# Reshaping a minibinder against a YunG family protein

The binder covered a surface formed by an N-terminal helix, a loop of small and aromatic residues, and a later segment rich in charged side chains. That surface belongs to a YunG family protein from Bacillales. All structures and binding effects described here were calculated, and none was measured.

Target sequence: MNNINHEKILKALFEAWSIESSSKWTVSNPASGQCGVTAIVIQEIFGGEIVRTKISDGAWHYYNEIHHRRYDFTESQFDVAPQYEDIRSTREEAFSDTNLDQYTYLIKSFKNALGMV

Starting binder, 85 residues: QEESESERKFLYFYYRIEFFIKNYPKELRATKSKGSKKALKRAFEAAFLYTFKRFLKIRPRSEEHRKAFEELIKEALELLRIISQ

Here is the predicted structure of the unmutated complex.
Amino acid sequence: MNNINHEKILKALFEAWSIESSSKWTVSNPASGQCGVTAIVIQEIFGGEIVRTKISDGAWHYYNEIHHRRYDFTESQFDVAPQYEDIRSTREEAFSDTNLDQYTYLIKSFKNALGMV
Amino acid sequence: QEESESERKFLYFYYRIEFFIKNYPKELRATKSKGSKKALKRAFEAAFLYTFKRFLKIRPRSEEHRKAFEELIKEALELLRIISQ
Repeated sequence: MNNINHEKILKALFEAWSIESSSKWTVSNPASGQCGVTAIVIQEIFGGEIVRTKISDGAWHYYNEIHHRRYDFTESQFDVAPQYEDIRSTREEAFSDTNLDQYTYLIKSFKNALGMV
Repeated sequence: QEESESERKFLYFYYRIEFFIKNYPKELRATKSKGSKKALKRAFEAAFLYTFKRFLKIRPRSEEHRKAFEELIKEALELLRIISQ
């Protein structure tokens, strides 16, 4: 199947994200700081590649490429959209942006929000 | 149905705004001090305005998304009326 259910995934992510998956989470910007951990969890469940681009403050922004399509599930955190360069990245590089506790929380909470047991 | 980049961007921001509407009253009630409540209201209004201005510039193509857009705007305005009293 070449299509993923983008809306179902986004809805589940908003339910799953919390201060436990990123210390920058707020009610006004729940995707804040979630890019690395989200890219890893999405790749784990749906496959595809982790990709990255440099944002204006010099940090790396991580997201996904699935079936040759770009998915930046945490784009809503930004006031100005990144210039997407879709640079091939790795789980290890994305993990530098998160930690085991945040990852363990998000994969569990996201699976629960999707109805996976 | 094939999703355009514009339709994906609509959904990214739609769910952020919906999350505001759903969770802001709970966050406000959970905030204990009057000074912290005032700061939270200002931060919410600033973040909402910022996101809302971007959301208004997205032109969803599907009738389903245009209808969802209009309904969400009505809910957002109602919330603002309630919290500004």

The binder's first helix supplied most of the contacts, while its second reached target D79. Each variant was compared with the parent, meaning the best design up to that point. Substitutions always refer to the binder.

## 1. L11→S

L11, in the first helix, lay against target H6 and E7. With serine in its place, predicted affinity rose. S11 hydrogen-bonded to H6 and E7, suggesting that a small hydroxyl suited these polar neighbors better than leucine did. Elsewhere, binder R8 gained a hydrogen bond to the target R70 backbone, while binder Y15 lost its bond to E7. This variant became the parent.

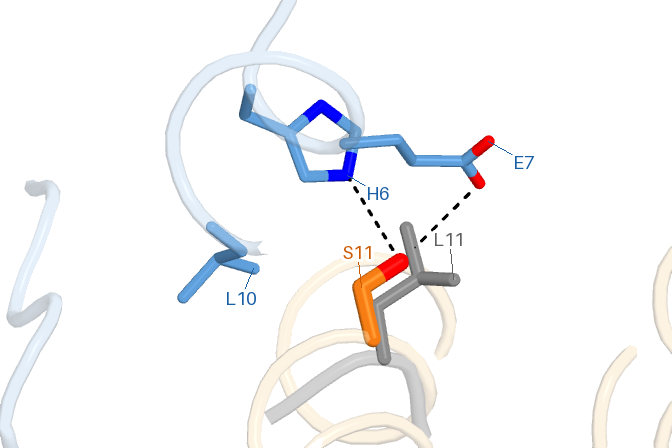
L11→S beside target H6, E7 and L10, with the old side chain gray, the new one orange and target residues blue. Each close-up shows one of several predicted models, with close polar atoms joined by dashes; only those that persist from model to model count as bonds in the text.

## 2. F19→Q

Farther along the first helix, F19 rested on target F14, W25, V27 and P30. Glutamine here was strongly disfavored by the calculation, which could not place the binder reliably. A polar amide was probably a poor replacement for a ring on this hydrophobic patch.

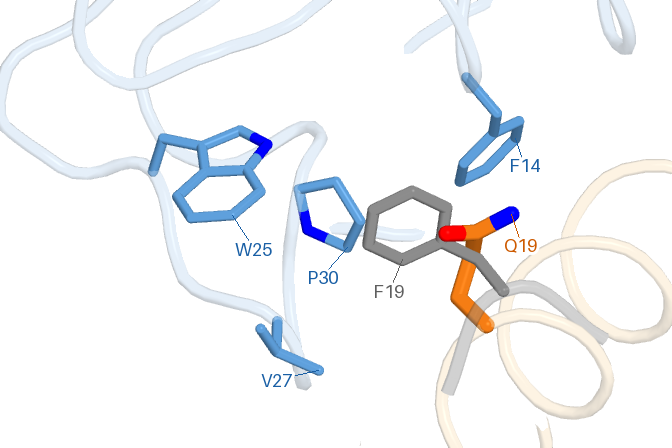
F19→Q, laid onto the parent's pose, with target F14, W25, V27 and P30.

## 3. R54→K

R54, in the second helix, contacted target D79 and hydrogen-bonded to the backbone of F78 and D79. Lysine reduced predicted binding. It kept the D79 interactions but lost the bond to F78. Since the charge was preserved, arginine's advantage likely lay in its broad guanidinium group, which can bridge neighboring carbonyls.

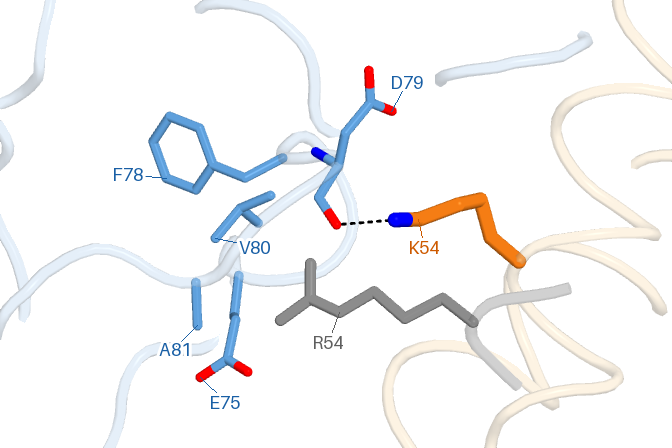
R54→K with target E75, F78, D79, V80 and A81.

## 4. Y50→K

In the parent, second-helix residue Y50 only grazed target D79. The change to lysine was predicted to be beneficial. K50 lay against D79 and formed a salt bridge with it, so a marginal contact apparently gave way to a useful charge pair. The substitution was carried forward.

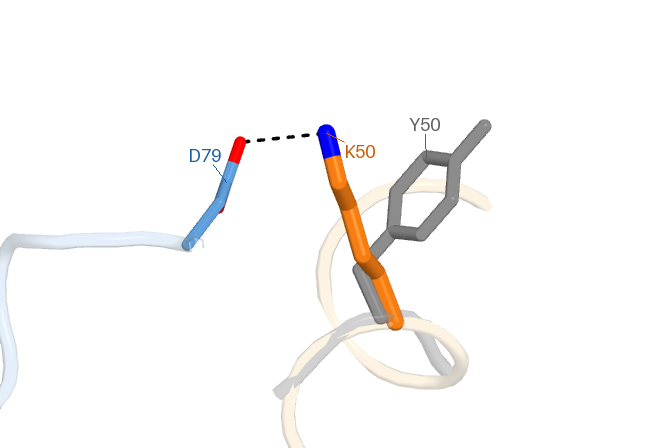
Y50→K beside target D79.

## 5. R8→F

R8, early in the first helix, touched target H6 and Y71 and hydrogen-bonded to the R70 backbone, while sitting near the positive charge of target R69. Predicted affinity fell sharply with phenylalanine. The ring still met H6 and Y71 but could not make the hydrogen bond, and binder E2 lost its salt bridge to R69. These losses may have mattered in this parent, though they need not explain so large a drop.

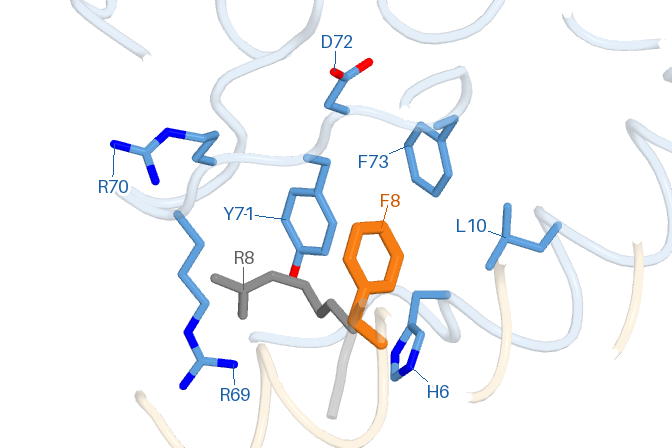
R8→F with target H6, L10 and R69 through F73.

## 6. Y12→F

Y12, in the first helix, nestled among target L10, D72, F73 and E75 and hydrogen-bonded to the D72 backbone. Removing its hydroxyl was disfavored by the calculation. F12 kept much of the packing and reached H6, but lost the hydrogen bond and the F73 contact. The hydroxyl probably helped anchor the ring.

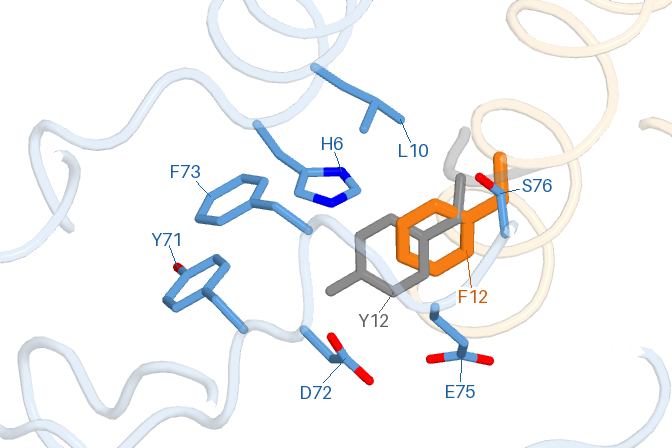
Y12→F with target H6, L10, Y71, D72, F73, E75 and S76.

## 7. E3→R and E27→Q

E3, in the N-terminal loop, touched target H6 and hydrogen-bonded to Y71, while first-helix E27 leaned on target V27. Together, the substitutions reduced predicted binding. R3 exchanged the Y71 bond for a salt bridge with target E7, and Q27 stayed on V27. Binder E64 also came near E7, a possible repulsion. Neither substitution could be blamed individually.

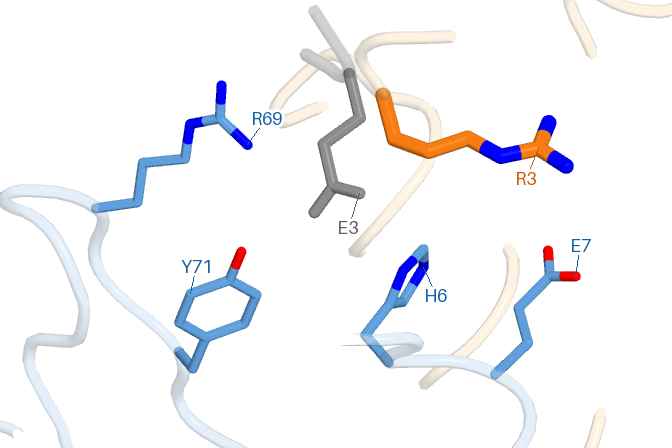
E3→R with target H6, E7, R69 and Y71.

## 8. Y12→M and F19→N

This variant replaced Y12, bonded to the target D72 backbone, and F19, seated on the patch around target W25. The pair was predicted to be highly deleterious. M12 touched only target E75 and S76. N19 contacted target F14 and bonded to its backbone but left W25, V27 and P30. Lost aromatic packing is a plausible cause, consistent with variant 2, although each substitution's share is unknown.

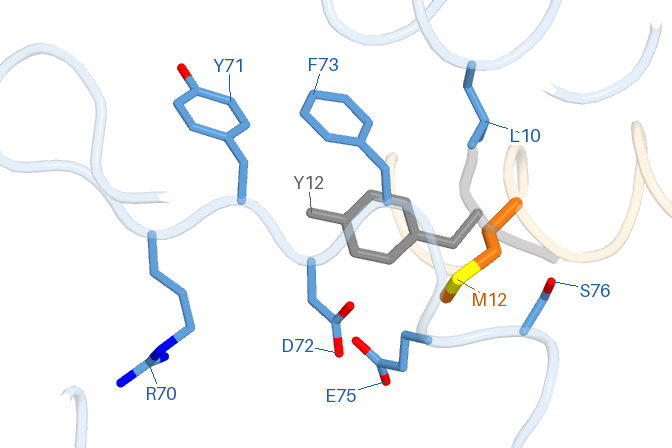
Y12→M with target L10, R70 through F73, E75 and S76.

## 9. E3→I and F44→Q

E3 contacted target H6 and Y71, and F44, in the second helix, lay on target S28. With isoleucine and glutamine in these positions, predicted binding improved. I3 kept only the H6 contact. Q44 packed against target V27 and S28 and hydrogen-bonded to T26 and S28, including the S28 backbone. An amide plausibly suits this hydroxyl-rich loop, but its effect was not separated from that of I3. Both entered the new parent.

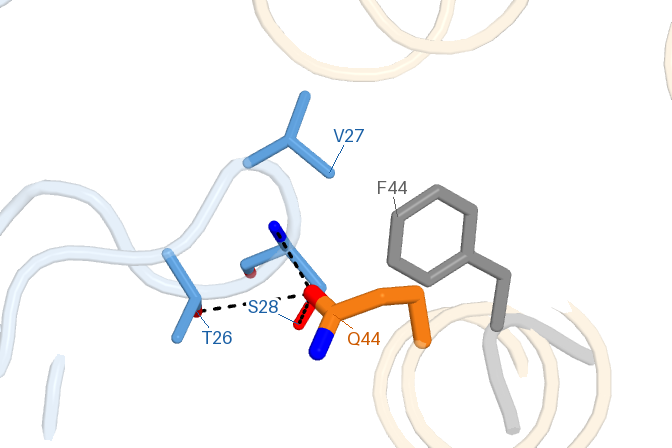
F44→Q with target T26, V27 and S28.

## 10. R8→F and H65→Y

R8 now touched target H6, R69 and Y71 and remained bonded to the R70 backbone. H65, in the third helix, hydrogen-bonded to target E7. The calculation heavily disfavored the double substitution. No dependable binding arrangement emerged, so contacts could not reveal the cause, and either change may have contributed.

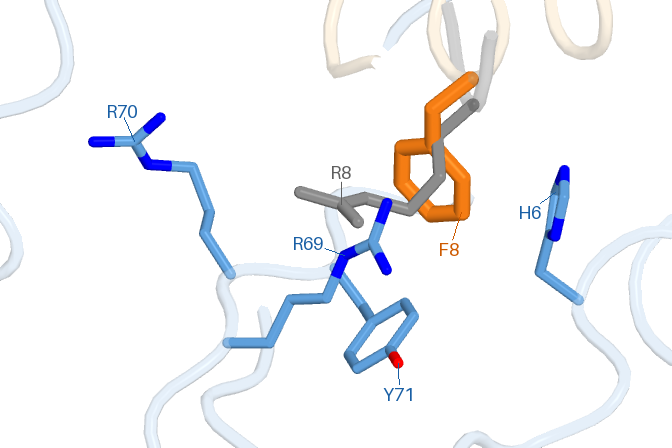
R8→F with target H6, R69, R70 and Y71.

## 11. S11→L and A68→K

S11 hydrogen-bonded to target H6 and E7, whereas third-helix A68 had no consistent target contact. Predicted affinity fell when leucine was restored and lysine added. K68 formed a salt bridge with E7, but L11 merely packed against that residue, and binder R8 lost its backbone bond. Giving up serine's hydrogen bonds is a likely cause, in line with variant 1, though lysine's own effect remained unresolved.

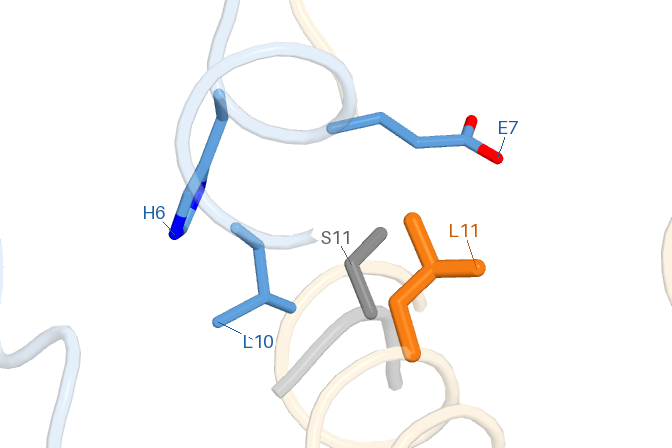
S11→L with target H6, E7 and L10.

## 12. Y15→F

Y15, in the first helix, lay across target E7, L10, K11 and F14. Phenylalanine left predicted binding essentially unchanged. It retained the same contacts, suggesting that the ring did the work here. Unlike the hydroxyl of Y12, this one made no hydrogen bond to the target in the parent. Y15 was retained.

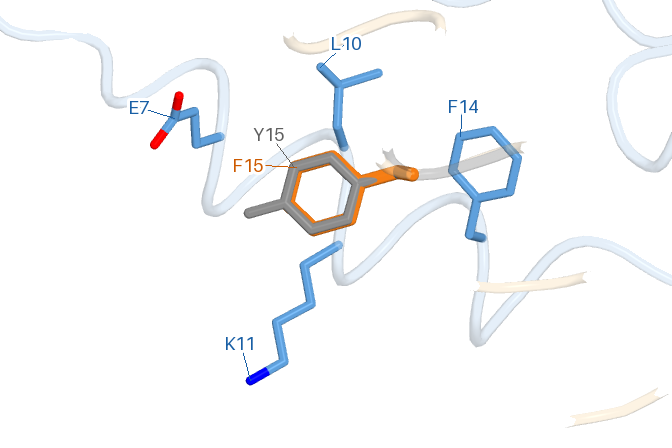
Y15→F with target E7, L10, K11 and F14.

## 13. R8→F and F52→L

R8, which contacted target H6 and R69 through Y71, was replaced together with F52, a second-helix residue without a regular target partner. The combination was predicted to be roughly neutral, and the parent stayed. F8 packed on H6, R69 and Y71, while L52 remained off the interface. As in variant 5, the R70 backbone bond and binder E2's salt bridge disappeared, so those losses were not always costly. The contacts did not explain the difference, which may reflect L52 or the changed parent.

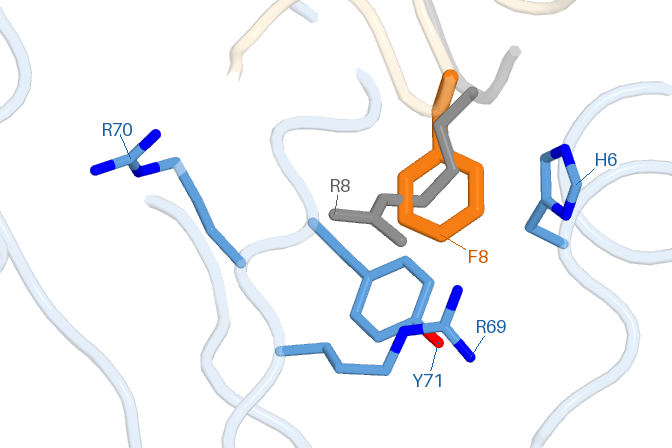
R8→F beside target H6, R69, R70 and Y71.

## 14. E27→I and F48→Q

Binder E27 rested on target V27, and second-helix F48 just brushed target S28. Predicted affinity fell steeply in this variant. The new side chains made similar contacts, but binder F20 lost V27 and R54 lost its bond to the target D79 backbone. Removing F48 might have disturbed packing between the binder's helices, though the cause was not isolated.

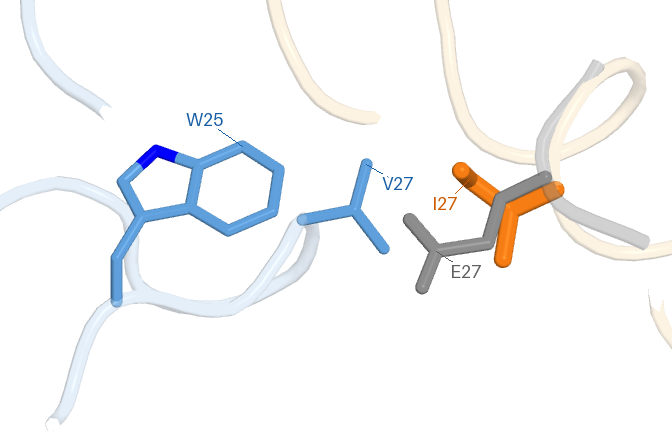
E27→I with target W25 and V27.

## 15. R8→Y and Q44→I

R8 was bonded to the target R70 backbone, and Q44 to target T26 and S28. Predicted binding was greatly reduced by the pair. Y8 scarcely reached R70, and binder E2 and E5 lost their salt bridges to target R69 and R70. I44 still packed on V27 and S28, but its side chain could not hydrogen-bond. Polar contacts lost at either site could have contributed.

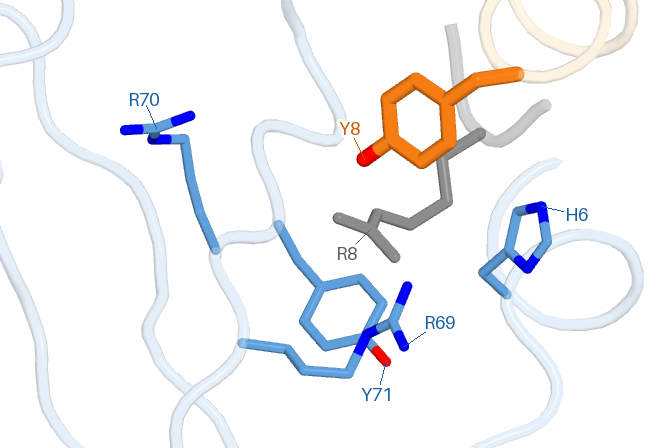
R8→Y with target H6, R69, R70 and Y71.

## 16. F20→M

F20, in the first helix, covered target V27 and S28. The calculation strongly disfavored methionine. M20 touched only S28, binder E27 lost V27, and Q44 lost its hydrogen bonds to S28. The rigid ring probably both covered the loop and helped position neighboring side chains.

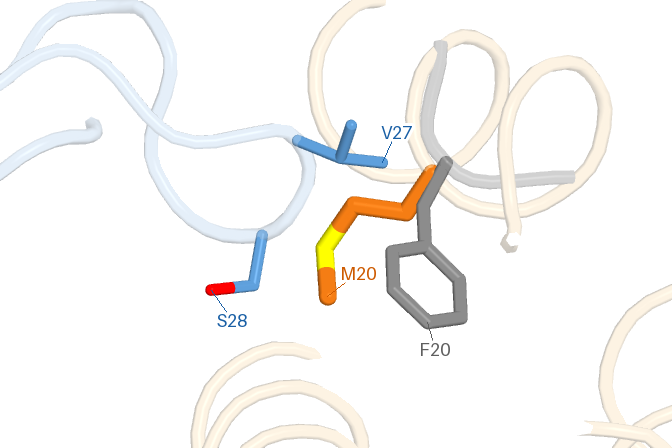
F20→M with target V27 and S28.

## The resulting design

Variant 9 was the best overall, carrying E3→I, L11→S, F44→Q and Y50→K. Its predicted binding was much improved over the start, and its interface was modelled with confidence.

Final binder: QEISESERKFSYFYYRIEFFIKNYPKELRATKSKGSKKALKRAQEAAFLKTFKRFLKIRPRSEEHRKAFEELIKEALELLRIISQ

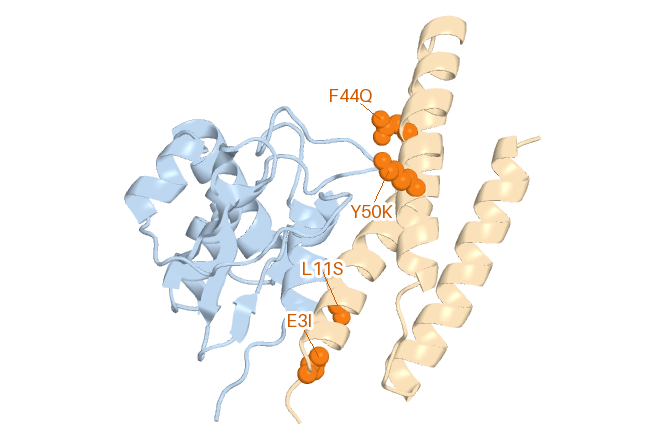
The final complex, with the target pale blue, the binder pale orange and side chains that differ from the start as orange spheres.

## What the predictions favor on this target

The predictions favored an aromatic core on the binder's first helix: F19 on target F14, W25, V27 and P30, F20 on V27 and S28, and Y12 with its hydroxyl available to the D72 backbone. Position 15 accepted tyrosine or phenylalanine. Binder R16 also bonded to the target S28 and S76 backbone, but was never varied.

Around that core, the calculation preferred well-matched polar groups: serine at 11 for target H6 and E7, lysine at 50 for D79, and arginine at 54 for the F78 and D79 backbone. Glutamine at 44, facing T26 and S28, was favored together with isoleucine at 3. Arginine was the safer choice at 8, although phenylalanine was tolerated in one background.

The changes to avoid were a polar amide at 19, methionine at 20, and trimming the hydrogen-bonding groups at 12 or 54. New salt bridges to target E7 appeared only in disfavored double variants, so an added charge pair was no guarantee of higher predicted affinity.